# Mutational analysis of a minibinder against a HigB family toxin

The target is a type II toxin-antitoxin system HigB family toxin from a Phycisphaerae bacterium.

Target sequence: MNVISRKKLKAFYDATSERRRHAKAFEDWFKLCRKARWQTFQDVKALFGQTDTARDTATRRTATIFDIGGNKYRIVTLIDYLRQTVFITHVMDHAEYDRQKWKKEI

Starting minibinder, 71 residues: LRRLTPREERRFSEMEFRYLRRTFAGPGSTPAKDRLLRSLARDTVRENNEQALEDARTGRGPAARAAAALQ

Predicted starting complex, target first:
């Protein structure tokens, strides 16, 4: 699938030396998304078993949330299955993800 | 084939933003959600233009790929 954008991903993991230790995990995730042809969330979960969804009940939008580095980081995405595009909205550590500020922004 | 002008980039980004807003936000969007979707729209247009320029440079493009699929 097209992944928009790698720049946002790289900006996050290059920001600190701690995050740079996980660069391979972020890039492997990117490469797997680039190769994938997901039609539904079931296809995503089959490849990434720790993937979760967050749904706004008012608008019924669904965010797809990926786990990177064994609960250290979260990638929040919006997935357009019709156009085969993954939009990276937020890349965060676990603590920032749990504060849920990102939910107000998607 | 050439780089988009700033005017063309703005026009295509606005078109993409309207699509993303309909698809992911709907009528209840907020200024924060709109800022996010405008950023994603701009990135999409820029990356698509960069890919098109790369395809032209290497002789591989959507039209060539589409034509091959019809063979």
């Amino acid at each position: 699938m097209n992944v928009i954008s790698r720049k946002k991903l790289k900006a996050f993991y290059d920001a600190t030396s701690e995050r740079r230790r996980h660069a391979k995990a972020f890039e492997d995730w990117f490469k797997l998304c680039r190769k994938a042809r997901w039609q539904t969330f079931q296809d995503v979960k089959a490849l990434f078993g720790q993937t979760d969804t967050a749904r706004d009940t008012a608008t019924r939008r669904t965010a797809t949330i990926f786990d990177i580095g064994g609960n250290k980081y979260r990638i929040v995405t919006l997935i357009d299955y019709l156009r085969q595009t993954v939009f990276i909205t937020h890349v965060m550590d676990h603590a920032e993800y749990d504060r849920q500020k990102w939910k107000k922004e998607i | 084939l050439r780089r988009l002008t700033p005017r063309e980039e703005r026009r295509f980004s606005e078109m993409e933003f309207r699509y993303l807003r309909r698809t992911f936000a709907g009528p209840g969007s907020t200024p924060a959600k709109d800022r996010l979707l405008r950023s994603l729209a701009r990135d999409t247009v820029r990356e698509n233009n960069e890919q098109a320029l790369e395809d032209a440079r290497t002789g591989r493009g959507p039209a060539a790929r589409a034509a091959a699929a019809l063979q």

All structures and binding effects described here are computed, and none has been measured.

Trial 1. The starting design, the first incumbent, receives Phe24Arg/Thr30Ile. Binder Phe24, in helix 1, lies against target Leu78, Ile79, Asp80 and Phe87 and makes a backbone hydrogen bond to target Arg61. Binder Thr30, in a loop, grazes target Lys104. Predicted affinity falls sharply, and the incumbent stays. The variant cannot be placed reliably on the target. A charge on this largely nonpolar patch is a plausible cause, although the two mutations are not separated.

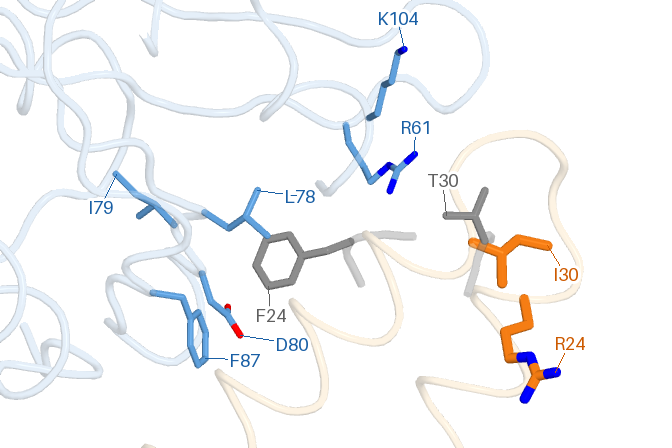
Phe24Arg/Thr30Ile laid onto the incumbent's pose, with old side chains in gray, new ones in orange, and target residues including Arg61, Leu78, Phe87 and Lys104 in blue. Throughout, dashed lines are the polar contacts of just the one model drawn; the discussion ignores those that don't recur across predictions.

Trial 2. Leu40Gln changes a helix 2 residue that rests on target Phe87. Computed binding goes down, so leucine is retained. Gln40 still meets Phe87 and hydrogen-bonds to the backbone of target Ile4 and Ile88. The binder shifts, bringing its Tyr19 against target Thr85, its Leu20 against target Ile4, and its Arg22 near the like-charged target Arg83. The new contacts probably do not repay that repulsion and the cost of stripping water from an amide.

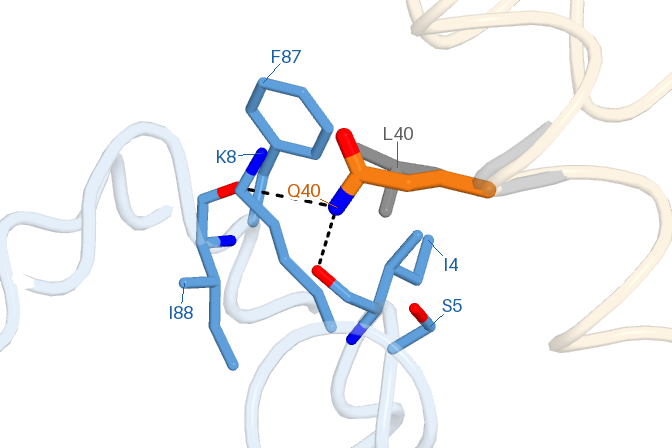
Leu40Gln, with the old binder laid onto the new pose, beside target Ile4, Phe87 and Ile88.

Trial 3. Phe24Ala removes the helix 1 ring that covers target Leu78, Ile79, Asp80 and Phe87. The result is a large predicted loss, and the mutation is dropped. No dependable binding arrangement emerges. Alanine has the same backbone groups for bonding to target Arg61, so the loss likely reflects the missing side-chain packing.

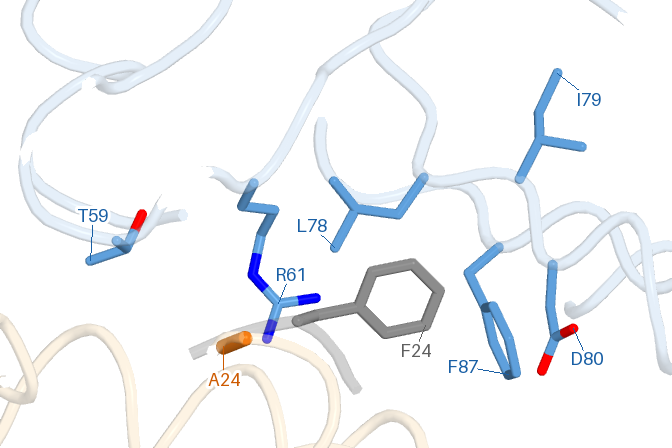
Phe24Ala with target Arg61, Leu78, Ile79, Asp80 and Phe87.

Trial 4. Ala25Glu/Leu40Tyr alters binder helices 1 and 2, where Ala25 lightly brushes target Thr59 and Arg61 and Leu40 contacts target Phe87. The pair is predicted to destabilize the complex severely and is discarded. The modelled placement is too uncertain to assign contacts. Tyrosine may be too bulky or polar for the space that leucine fills, but the glutamate could also be responsible.

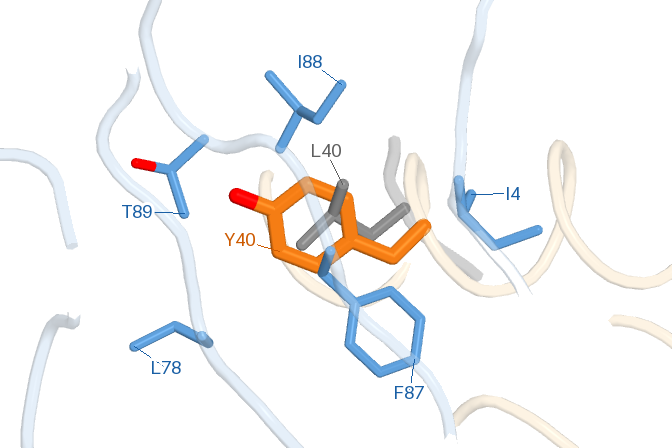
Leu40Tyr with target Ile4, Leu78, Phe87, Ile88 and Thr89.

Trial 5. Leu20Tyr/Phe24Tyr changes two helix 1 residues that both contact target Phe87, with binder Phe24 also covering target Leu78 through Asp80. The variant is predicted to bind far more weakly, leaving the starting design as the incumbent. Its position on the target is unresolved. Two hydroxyl groups and extra bulk may be hard to accommodate on this nonpolar surface, though neither tyrosine is tested alone.

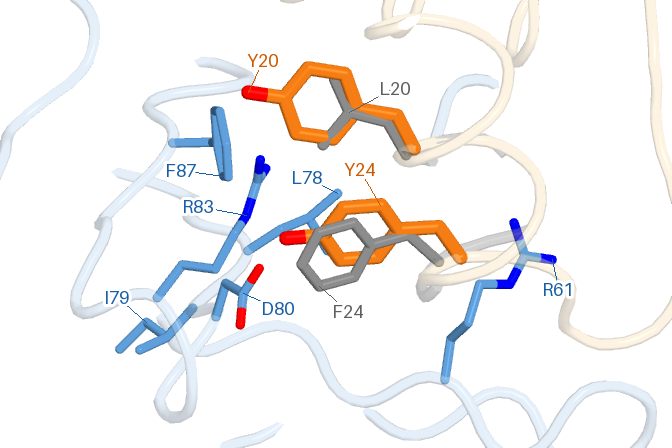
Leu20Tyr/Phe24Tyr laid onto the incumbent's pose near target Leu78, Asp80, Arg83 and Phe87.

Trial 6. Leu20Ile moves the branch point of a helix 1 side chain that leans on target Phe87. Predicted affinity rises, and the variant becomes the incumbent. Ile20 keeps that contact while the binder shifts: its Thr23 gains a backbone hydrogen bond to target Arg61, and its Lys33 reaches target Glu105. Since the two isomers are similarly hydrophobic, the benefit may come from how the binder is seated.

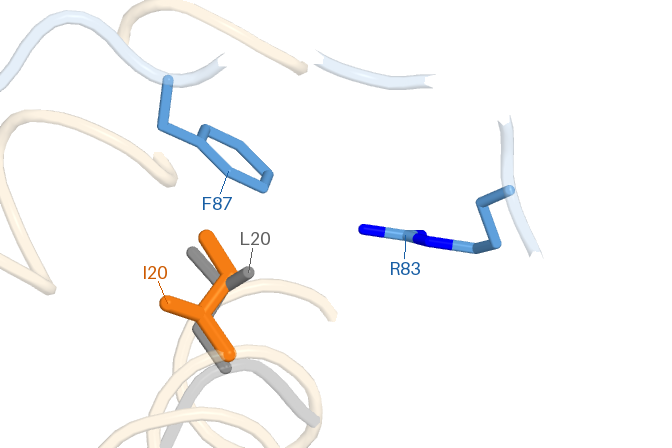
Leu20Ile beside target Arg83 and Phe87.

Trial 7. Lys33Val/Glu47Gln removes two charges from binder helix 2. Lys33 lies along target Lys104, Glu105 and Ile106, while Glu47 sits against target Ile4 and Ser5. Computed binding goes up, and both mutations are carried forward. Val33 contacts only target Ile106. Gln47 keeps the earlier packing and adds hydrogen bonds to the backbone of target Val3 and Arg6. Binder Thr44 now meets target Ile4, and binder Thr23 loses its bond to target Arg61. An amide can donate hydrogen bonds where a carboxylate cannot, and valine suits a nonpolar neighbor, so either mutation could contribute.

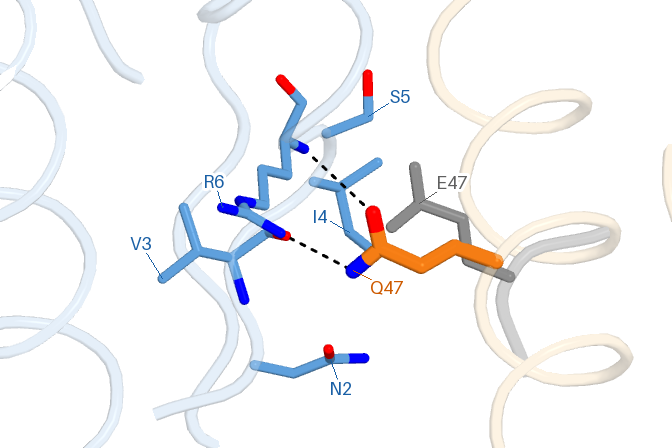
Glu47Gln alongside target Asn2, Val3, Ile4, Ser5 and Arg6.

Trial 8. Tyr19Glu replaces a helix 1 residue that both packs against and hydrogen-bonds to target Asp80 and Arg83. Predicted affinity is essentially unchanged, and the incumbent keeps its tyrosine. Glu19 makes only marginal contact with target Arg83. The lost contacts do not account for this neutral result, which suggests that they contribute little net stability.

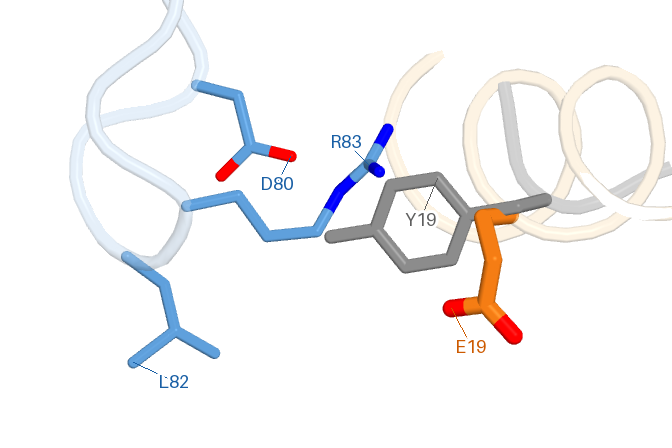
Tyr19Glu with target Asp80, Leu82 and Arg83.

Trial 9. Arg65Leu changes a helix 3 residue whose positive charge lies near that of target Arg34. Computed binding holds about level, and the mutation is not adopted. Leu65 has no persistent contact with the target. Any repulsion between the arginines was probably weak, perhaps because such flexible side chains can move apart.

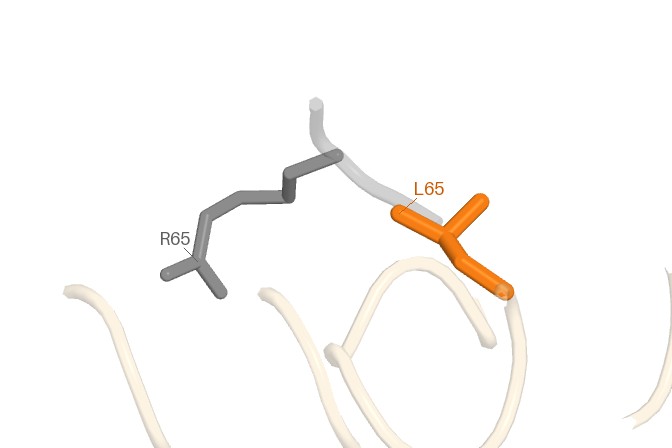
Arg65Leu, with the old binder laid onto the new pose and no target residue near enough to draw.

Trial 10. Glu16Met substitutes a neutral side chain for the helix 1 glutamate that forms a salt bridge with target Arg83. Predicted affinity falls, so glutamate stays. Met16 finds no lasting partner on the target, and binder Tyr19 loses its hydrogen bond to Arg83. The salt bridge likely provides direct attraction and may also hold the arginine in position.

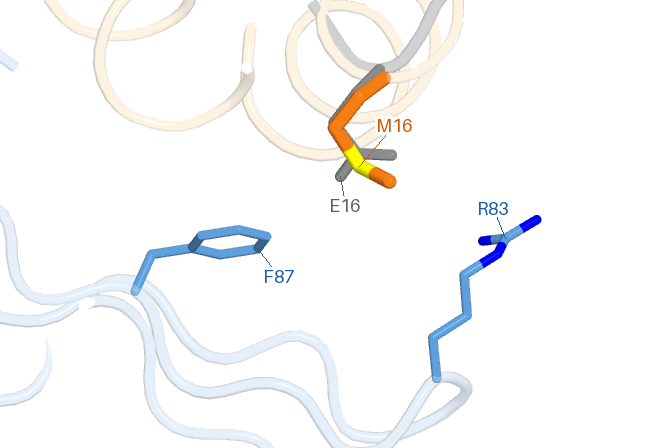
Glu16Met near target Arg83 and Phe87.

Trial 11. Phe24Pro alters the helix 1 residue that now contacts target Arg61, Leu78, Ile79, Asp80 and Phe87, with a backbone hydrogen bond to Arg61. Computed binding goes down steeply, and the incumbent stands. The variant has no well-defined placement. As with alanine, the missing aromatic ring is a likely cause, and proline may additionally distort the helix.

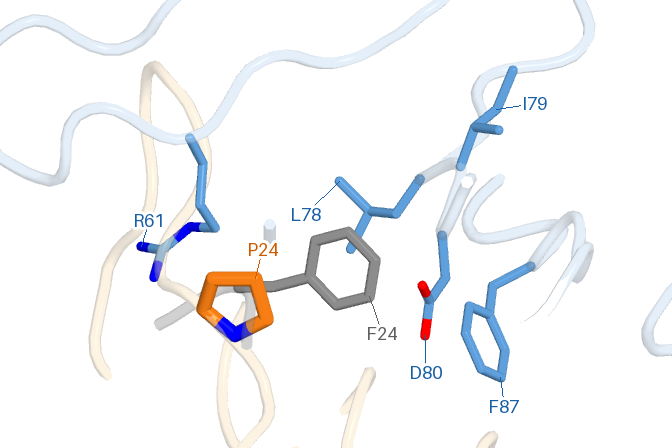
Phe24Pro laid onto the incumbent's pose among target Arg61, Leu78, Ile79, Asp80 and Phe87.

Trial 12. Ile20Leu/Asn49His restores the original helix 1 leucine, where Ile20 contacts target Phe87, and changes a helix 2 residue with no consistent target contact. The pair is predicted to stabilize the complex and enters the incumbent. Leu20 still rests on Phe87, and His49 does not steadily engage the target, so the contacts leave the gain unexplained. Because isoleucine was favored in trial 6, an indirect effect of histidine or a changed preference after trial 7 is possible.

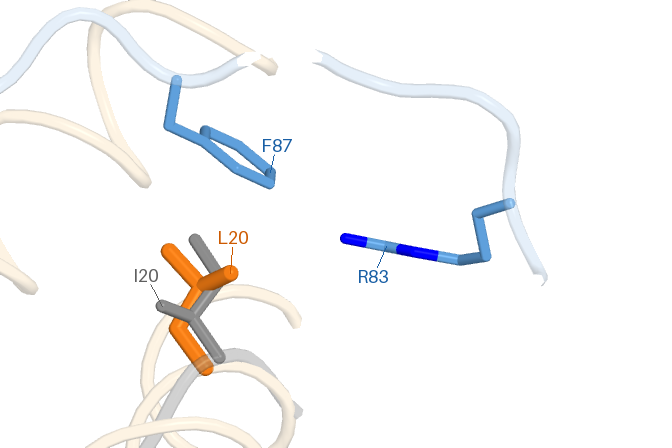
Ile20Leu beside target Arg83 and Phe87.

Trial 13. Val33Lys/Asn48Gln lengthens two helix 2 side chains. Val33 touches target Ile106, and Asn48 hydrogen-bonds to target Asn2. The variant is predicted to bind more weakly and is set aside. Lys33 forms a salt bridge with target Asp56 and contacts target Glu105 and Ile106, but Gln48 disengages. Binder Asp43 and Thr44 lose their respective contacts with target Ser5 and Ile4, and binder Gln47 loses its bond to the backbone of target Arg6. This loosening appears to outweigh the new salt bridge, although it cannot be assigned to one mutation.

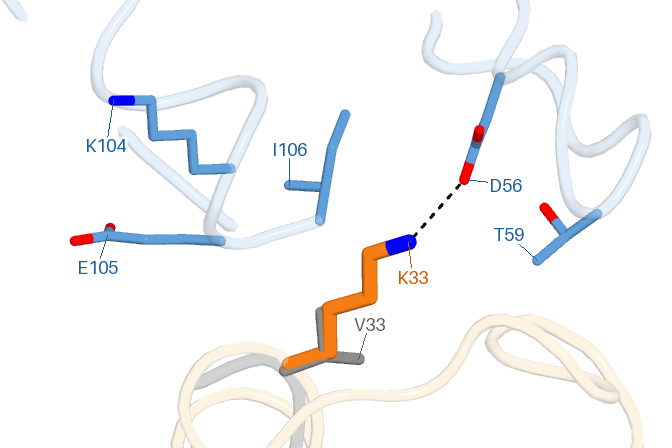
Val33Lys with target Asp56, Lys104, Glu105 and Ile106.

Trial 14. Glu16Trp/Leu20Phe places two aromatic residues in binder helix 1, where Glu16 pairs with target Arg83 and Leu20 meets target Phe87. A large predicted loss follows, and neither mutation is kept. The model offers no trustworthy set of contacts. Removal of the salt bridge probably contributes, as in trial 10, and the larger rings may also crowd the interface.

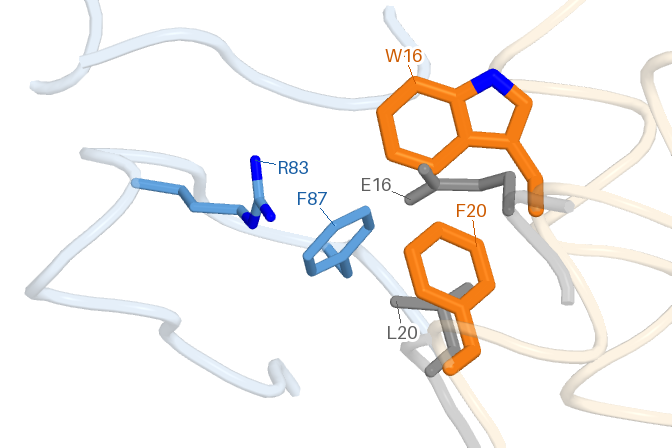
Glu16Trp/Leu20Phe near target Arg83 and Phe87.

Trial 15. Pro27Tyr/Asn48Tyr changes a binder loop residue without a regular target partner and the helix 2 asparagine that bonds to target Asn2. Computed binding goes down, and the incumbent is unchanged. Tyr27 only skims target Thr59, as Tyr48 does target Asn2 and Thr85. Binder Asp43, Thr44 and Gln47 lose the same contacts as in trial 13. That shared pattern suggests that Asn48 helps seat helix 2, though both trials include a second mutation.

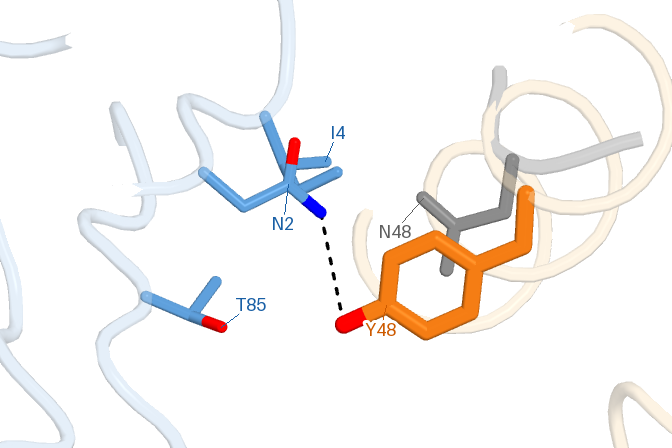
Asn48Tyr with target Asn2, Ile4 and Thr85.

Trial 16. Phe24Met/Leu36Phe exchanges nonpolar residues in binder helices 1 and 2. Phe24 covers target Arg61, Leu78, Ile79, Asp80 and Phe87, while Leu36 contacts target Thr89 and Ile106. Predicted affinity falls by a wide margin, and the incumbent is retained. Met24 keeps the backbone bond to target Arg61 and the other contacts but no longer packs against that arginine, and Phe36 additionally reaches target Leu78. Binder Tyr19, Asp43 and Thr44 lose their packing with target Asp80, Ser5 and Ile4, respectively. Flexible methionine may substitute poorly for a flat ring, or the larger Phe36 may displace helix 2.

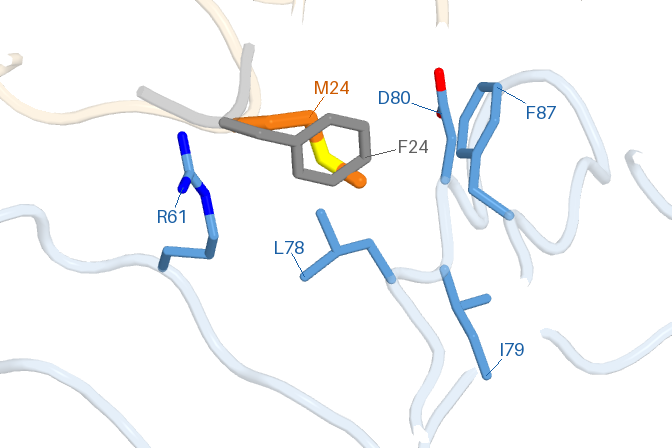
Phe24Met among target Arg61, Leu78, Ile79, Asp80 and Phe87.

The best design is the incumbent established in trial 12. It differs from the start by Lys33Val/Glu47Gln/Asn49His, position 20 having returned to leucine. It is predicted to bind far more tightly than the starting design, and its interface is modelled with confidence.

Final sequence: LRRLTPREERRFSEMEFRYLRRTFAGPGSTPAVDRLLRSLARDTVRQNHEQALEDARTGRGPAARAAAALQ

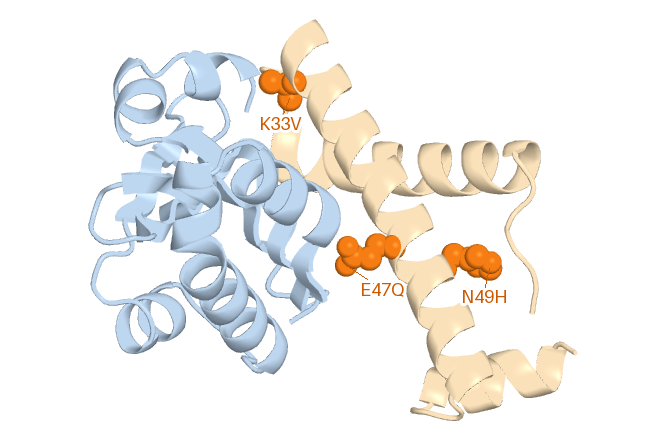
The whole final complex, with the target in pale blue, the binder in pale orange, and side chains that differ from the start as orange spheres.

The predictions favor a binder with a closely fitted nonpolar center over target Leu78 and Phe87. Phenylalanine at binder position 24 is the clearest requirement, since every variant lacking it suffers a large predicted loss. Around it, the favored side chains are aliphatic: leucine or isoleucine at 20 and leucine at 40 against target Phe87, with Leu36 and Val33 against target Ile106, although those last two are varied only in paired mutations.

At the edges, the predictions favor specific polar partners. Binder position 16 calls for glutamate opposite target Arg83. Paired mutations also support glutamine at 47, bonding to the backbone of target Val3 and Arg6, and asparagine at 48, bonding to target Asn2. Binder positions 19 and 65 each tolerate the one substitution tried, and His49 has no evident interface role. The changes to avoid are replacing Phe24, putting a polar residue at 40, removing the charge at 16 and, less certainly, enlarging 20, 36, 40 or 48. An added hydrogen bond or salt bridge does not ensure a predicted gain when the surrounding fit is disturbed.